The target is a UPF0033 domain-containing protein from a Deltaproteobacteria bacterium.

Target sequence: MGLFKAPPTEEQNTMRSWEVQLQDGTKLVVDNRLDCIGDVCPRPQLKLKKSIKGMDSGEVVEVLINHPPSLETLPVLCPEIGARHLETLMEPNLWKLYIRKD

Starting binder sequence: GPPVVSEADANVLLAMGRNPEMTYEEFRRVRDELLRRYPSPRARRRVERVAREALRSHLRHILPD

In silico complex, binder last:
């Protein structure tokens, strides 16, 4: 006979997913965030591969970068790691890549 | 008719993709030179496609399983 557990509070059960607006105005649900600010090749690639491996199919990760080569190398990597690059958004000091696990 | 991009030039990019010591700067320099050599829109698209394949191959080689 197991012990009864107190029901989790609503805050303890809050989903970690959030919404972002894409360039065309549509909404995208994002499940994870990966900080690659200050990272240079191959660190962003290694971190993205590890992140995708730990995600469920259909989940989306928001990747933060400020190293310009990552703008090309991360989308190119996506098919090799079972992922799809959805969009890149530019902000004043960084880029955000949205990548879905297949 | 002759190929849009010579096989020799396409093979330079593909060989770079198989080189684990290739740097992004070396790759970009070679791609940019080929884009200058082949200015037509059709040839440029071919160069860019081959370059993307090369970059993908390189990333596959340098990342652990």

All structures and outcomes here are model predictions, untested by experiment.

Problem: Trial 1 makes the mutation L59->F in the binder's third helix. What happens to predicted binding?

Solution: The variant is predicted to bind more tightly and becomes the parent sequence. L59 touches target Q45, T73, V76 and L77, while F59 lies against C41, Q45 and T73, so the larger ring probably fills this site better. Binder R56 also trades its salt bridge with target E80 for a hydrogen bond to the V76 backbone.

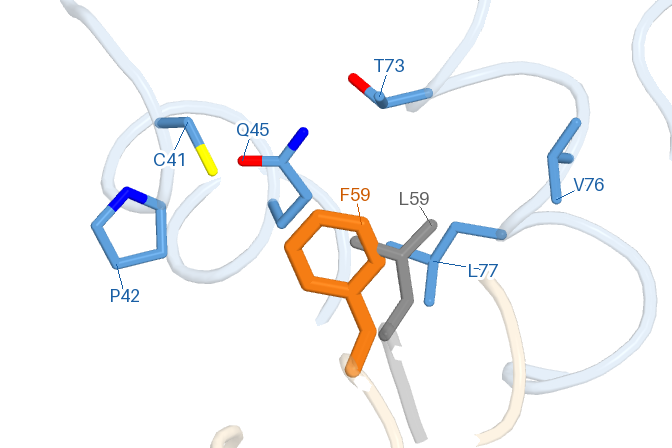
L59->F beside target C41, Q45, T73, V76 and L77, with the old side chain gray, the new one orange and target residues blue. Only one of the repeated predictions is pictured each time, with dashes for its possible hydrogen bonds; the text follows the consensus of the predictions, so the two can differ.

Problem: Trial 2 tries L55->N/R56->S in the same helix. How does it fare?

Solution: By the model, it is far less likely to bind, and it cannot be placed reliably on the target. In the parent sequence, L55 touches target E72 and V76, and R56 also covers V76. Short polar replacements probably leave that hydrophobic residue exposed.

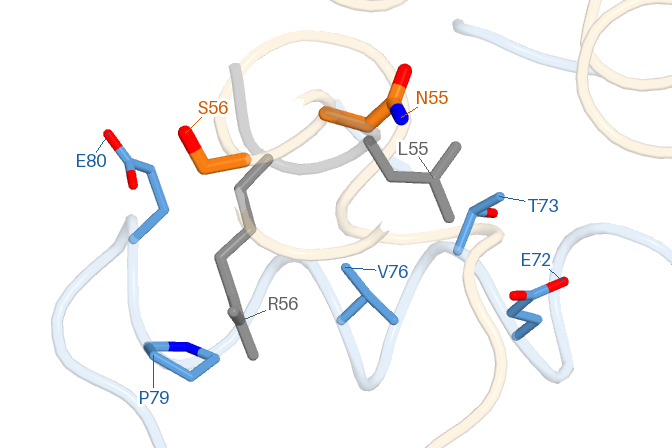
L55->N/R56->S laid onto the parent's pose, near target E72, V76 and E80.

Problem: What does L55->A/R56->Y do in trial 3?

Solution: Predicted binding is much weaker, again with no dependable pose. Alanine lacks leucine's reach toward target V76, and tyrosine may be unable to copy arginine's bond to its backbone. Either could be responsible.

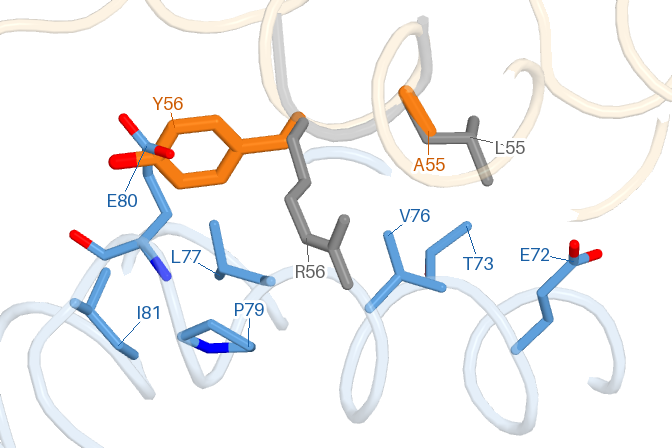
L55->A/R56->Y laid onto the parent's pose, near target E72, V76 and E80.

Problem: Trial 4 combines F59->L/P64->R, the latter in the binder's tail. What is the effect?

Solution: The variant is predicted to bind more weakly. L59 gives up the ring's contacts with target C41 and Q45. R64 loses proline's contact with target L46 and its backbone hydrogen bond to K49, although binder L63 takes over that bond. Reversing trial 1 probably contributes, and the tail mutation may too.

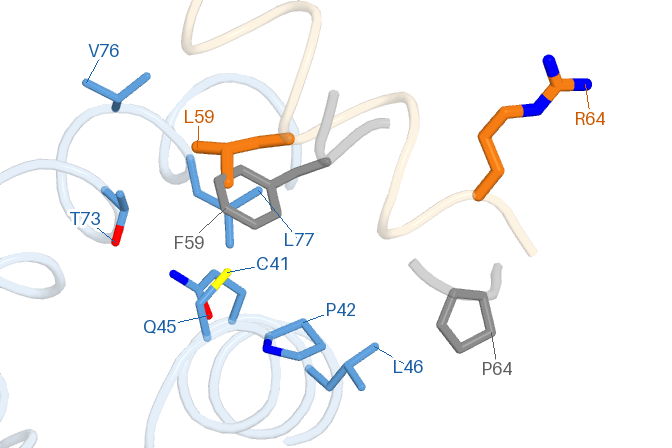
F59->L/P64->R near target C41, Q45, L46 and T73.

Problem: How does V47->I/H61->R, both in the third helix, perform in trial 5?

Solution: It is more likely to bind, by the model, and becomes the parent sequence. Neither position stays in touch with the target before or after, so contacts do not explain the gain. An effect on the binder's own fold is possible.

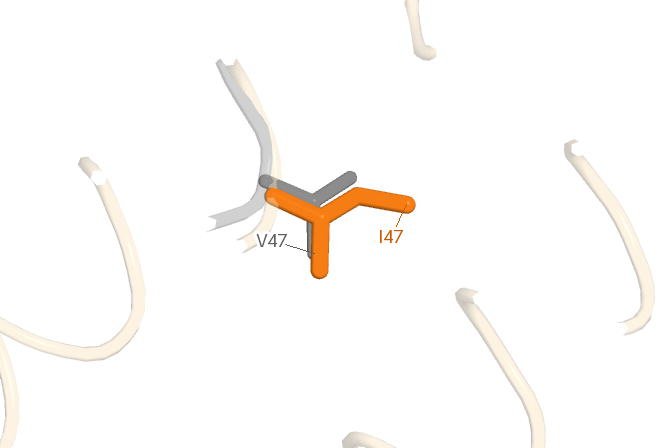
V47->I, with no target residue close enough to draw.

Problem: Trial 6 makes I62->M at the end of that helix. What follows?

Solution: The model makes binding far less likely and finds no trustworthy pose. I62 rests against P42 in a target loop. Methionine is also hydrophobic but is unbranched and flexible, which suggests that isoleucine's particular shape matters here.

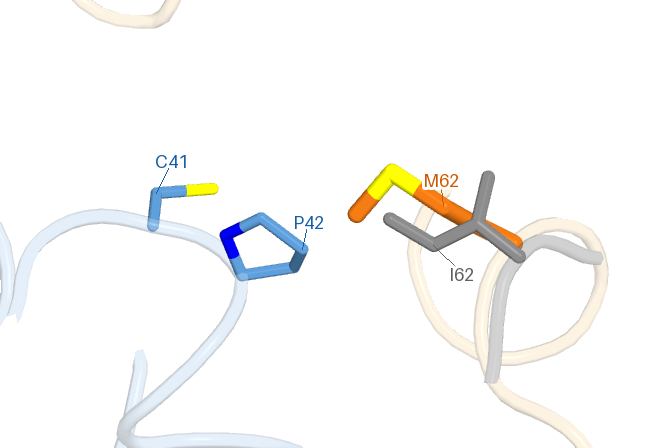
I62->M beside target C41 and P42.

Problem: Trial 7 tests R56->K/F59->I. How does it compare with the parent sequence?

Solution: It is predicted to bind far more weakly, and its placement is uncertain. Lysine keeps the charge but lacks the guanidinium group of R56, which lies along target V76 and E80. Isoleucine removes the ring that spans target C41, Q45, T73 and L77. The two effects cannot be separated.

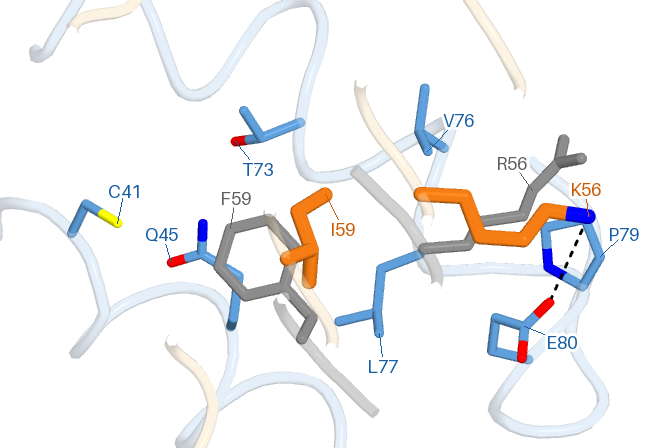
R56->K/F59->I near target C41, Q45, T73, V76 and E80.

Problem: What comes of R56->K/L63->R in trial 8?

Solution: This pair is much less likely to bind, by the model, and yields no reliable complex. Binder L63, in the tail, nestles among target Q45, L46, K49 and L77. Arginine would bring a positive charge to those leucines and close to K49, probably a poor match. However, K56 is shared with trial 7 and could account for both losses.

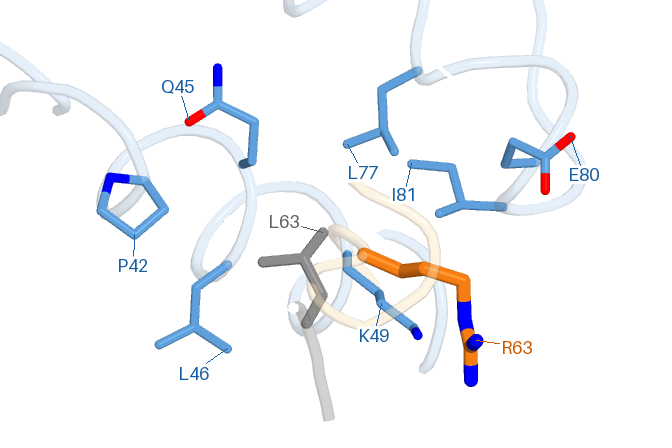
L63->R laid onto the parent's pose, near target Q45, L46, K49 and L77.

Problem: Trial 9 changes the binder's second helix with Y24->N/R31->Y. What does the model predict?

Solution: It predicts much weaker binding and cannot settle on a pose. Y24 lies against target P69 and T73 and hydrogen-bonds to E72, which also forms a salt bridge with binder R31. Asparagine is probably too short to replace the ring, and tyrosine cannot supply the charge.

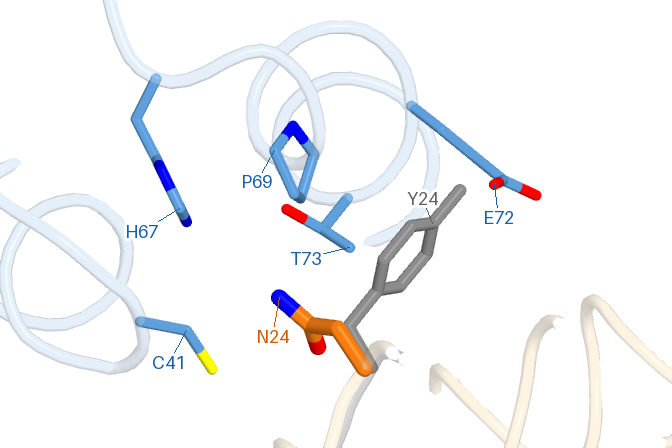
Y24->N laid onto the parent's pose, near target P69, E72 and T73.

Problem: In trial 10, the third helix receives R52->V/S57->E. What is the result?

Solution: Predicted binding tightens, and this becomes the parent sequence. V52 touches target V76 as R52 does, position 57 stays clear of the target, and binder R56 gains contact with P79. Valine may suit its hydrophobic neighbour, or glutamate may stabilize the helix, but neither is tested alone.

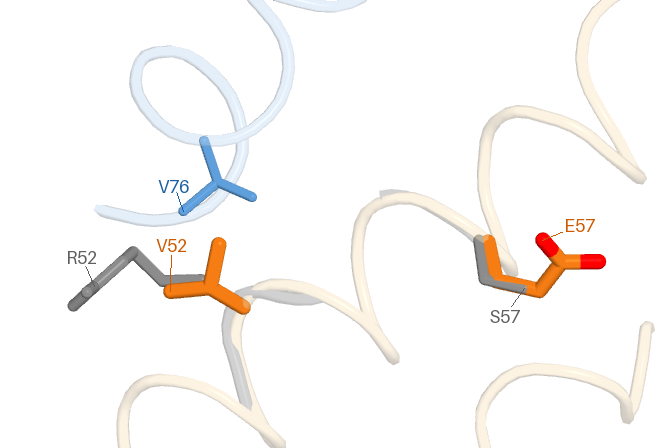
R52->V/S57->E with target V76.

Problem: Trial 11 makes D32->E in the second helix. Does the prediction move?

Solution: Predicted binding is essentially unchanged, and the parent sequence stays. Neither side chain engages the target, and the charge is conserved.

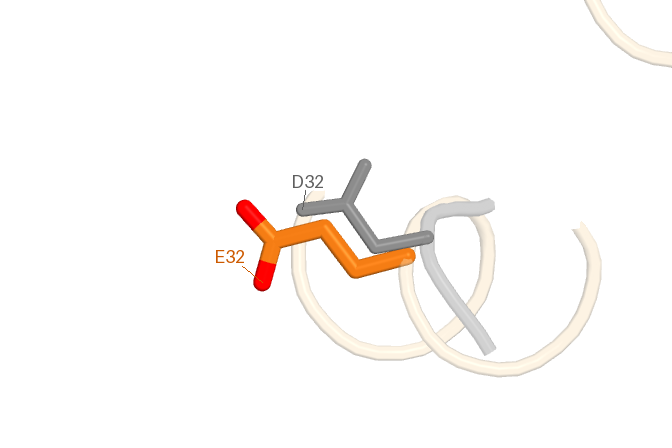
D32->E, with no target residue close enough to draw.

Problem: What is the effect of E25->V/I62->F in trial 12?

Solution: The model finds binding far less likely. Binder E25, in the second helix, only grazes target P69, and valine loses that touch. F62 loses the contact with target P42, and binder F59 lets go of C41. As in trial 6, the loop may need isoleucine's shape, though V25 could contribute.

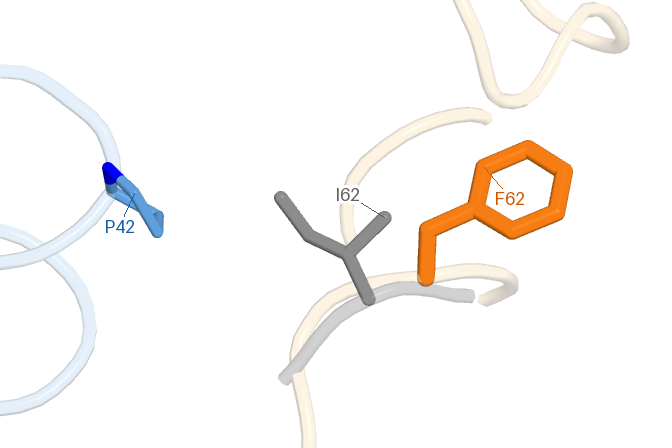
I62->F beside target P42.

Problem: Trial 13 introduces R31->A/P64->D. How does this variant do?

Solution: It is predicted to bind much more weakly. A31 loses the salt bridge with target E72, although binder R28 forms one instead. D64 merely brushes target K49, despite their opposite charges, and loses proline's backbone hydrogen bond and L46 contact. Proline may hold the tail in shape, but the loss could come from either mutation.

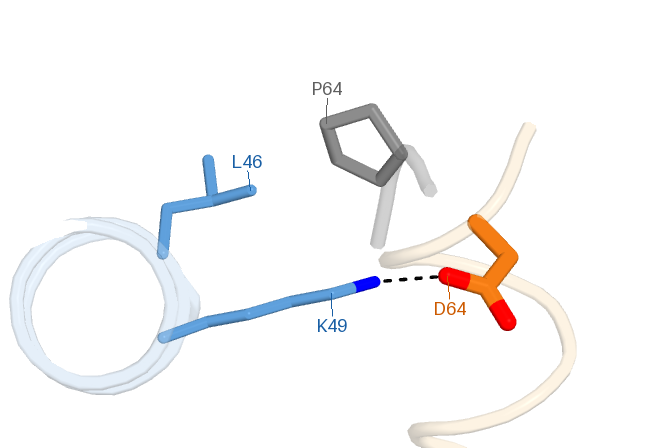
P64->D near target L46 and K49.

Problem: Trial 14 pairs E25->V/R56->W. What happens?

Solution: By the model, binding is much less likely. Contacts explain little, since W56 keeps the hydrogen bond to the target's V76 backbone and still touches V76, P79 and E80. Losing positive charge near E80 may matter, but so may V25, which is shared with trial 12.

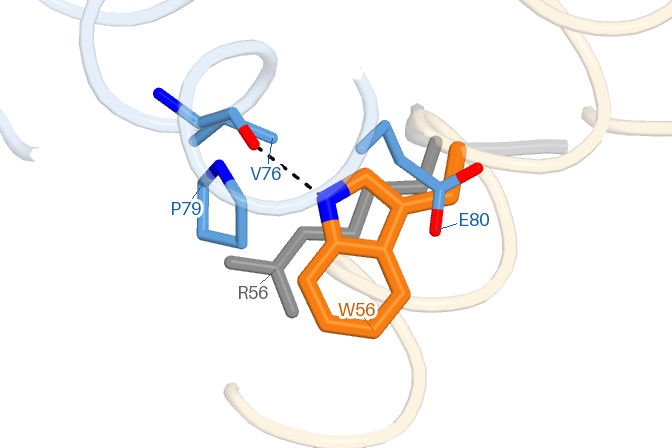
R56->W beside target V76, P79 and E80.

Problem: Where does R31->K/V52->R leave the design in trial 15?

Solution: It is about as likely to bind as before, by the model, so the parent sequence is kept. K31 preserves the salt bridge with target E72, binder R28 adds another, and R52 still touches V76. Both positions seem tolerant of these swaps, although opposing effects could cancel.

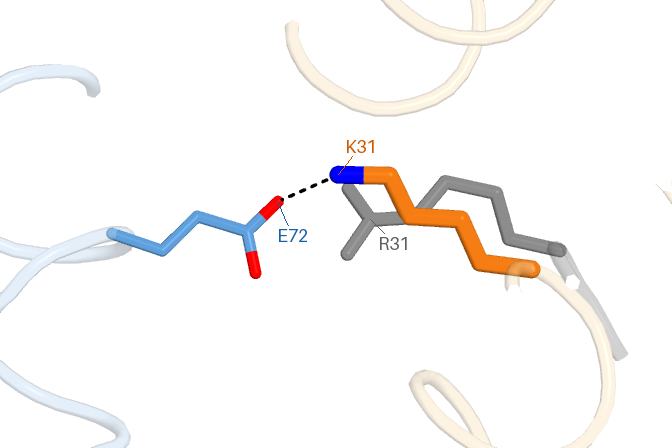
R31->K beside target E72.

Problem: Trial 16 applies R56->E/I62->L. What is the outcome?

Solution: The variant is predicted to bind far more weakly, and in a different pose. E56 leaves target V76, P79 and E80 to touch C41 and hydrogen-bond to Q45, while L62 loses P42. Repulsion from E80 and a poorer fit at the loop are both plausible causes.

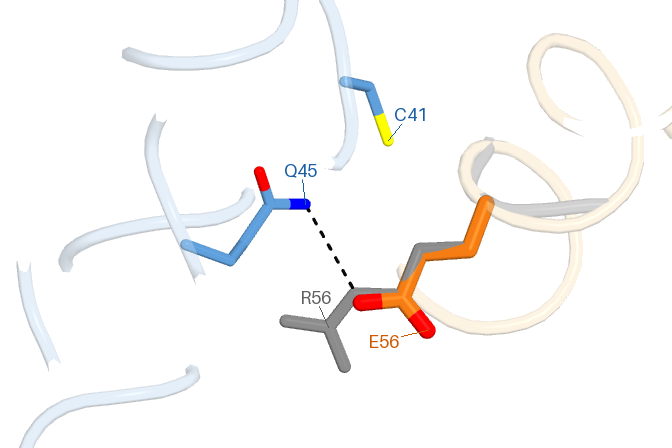
R56->E near target C41 and Q45, with the old binder laid onto the new pose.

The best design is the one from trial 10, carrying V47->I/R52->V/S57->E/L59->F/H61->R. It is predicted to bind far more tightly than the starting binder, with a confidently modelled interface.

Final sequence: GPPVVSEADANVLLAMGRNPEMTYEEFRRVRDELLRRYPSPRARRRIERVAVEALREHFRRILPD

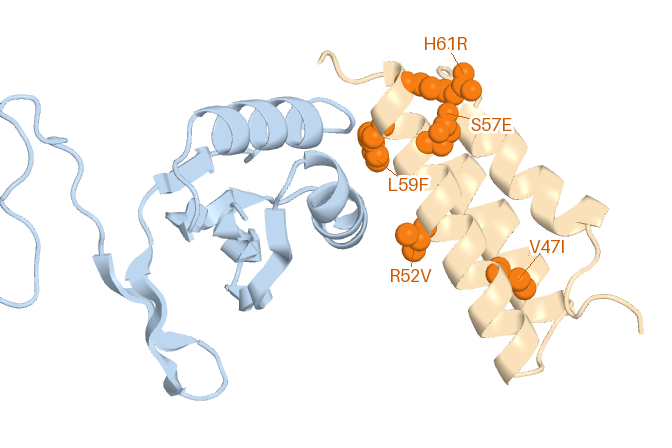
The final complex, with the target pale blue, the binder pale orange and side chains that differ from the start as orange spheres.

Against this target, the predictions favor well-fitted hydrophobic side chains bordered by charge pairs. The clearest preferences, from single mutations, are phenylalanine at binder 59, against target C41, Q45, T73 and L77, and isoleucine at 62, against P42. Paired mutations support keeping binder L63 and P64 over target L46 and K49, and L55 and R56 near V76, with the arginine hydrogen-bonding to its backbone. Position 52 accepts valine or arginine.

At the target's acidic residues, the modelled interface uses binder Y24 and a positive side chain at 31 for E72, and R60 for E80. Binder D65 adds a backbone hydrogen bond to target K53.

The predictions argue against replacing I62, even with another hydrophobic residue, and against shrinking F59 or Y24, putting charges at 63 or 64, or exchanging R56. The evidence for R56 is consistent but indirect, since every replacement comes with a second mutation.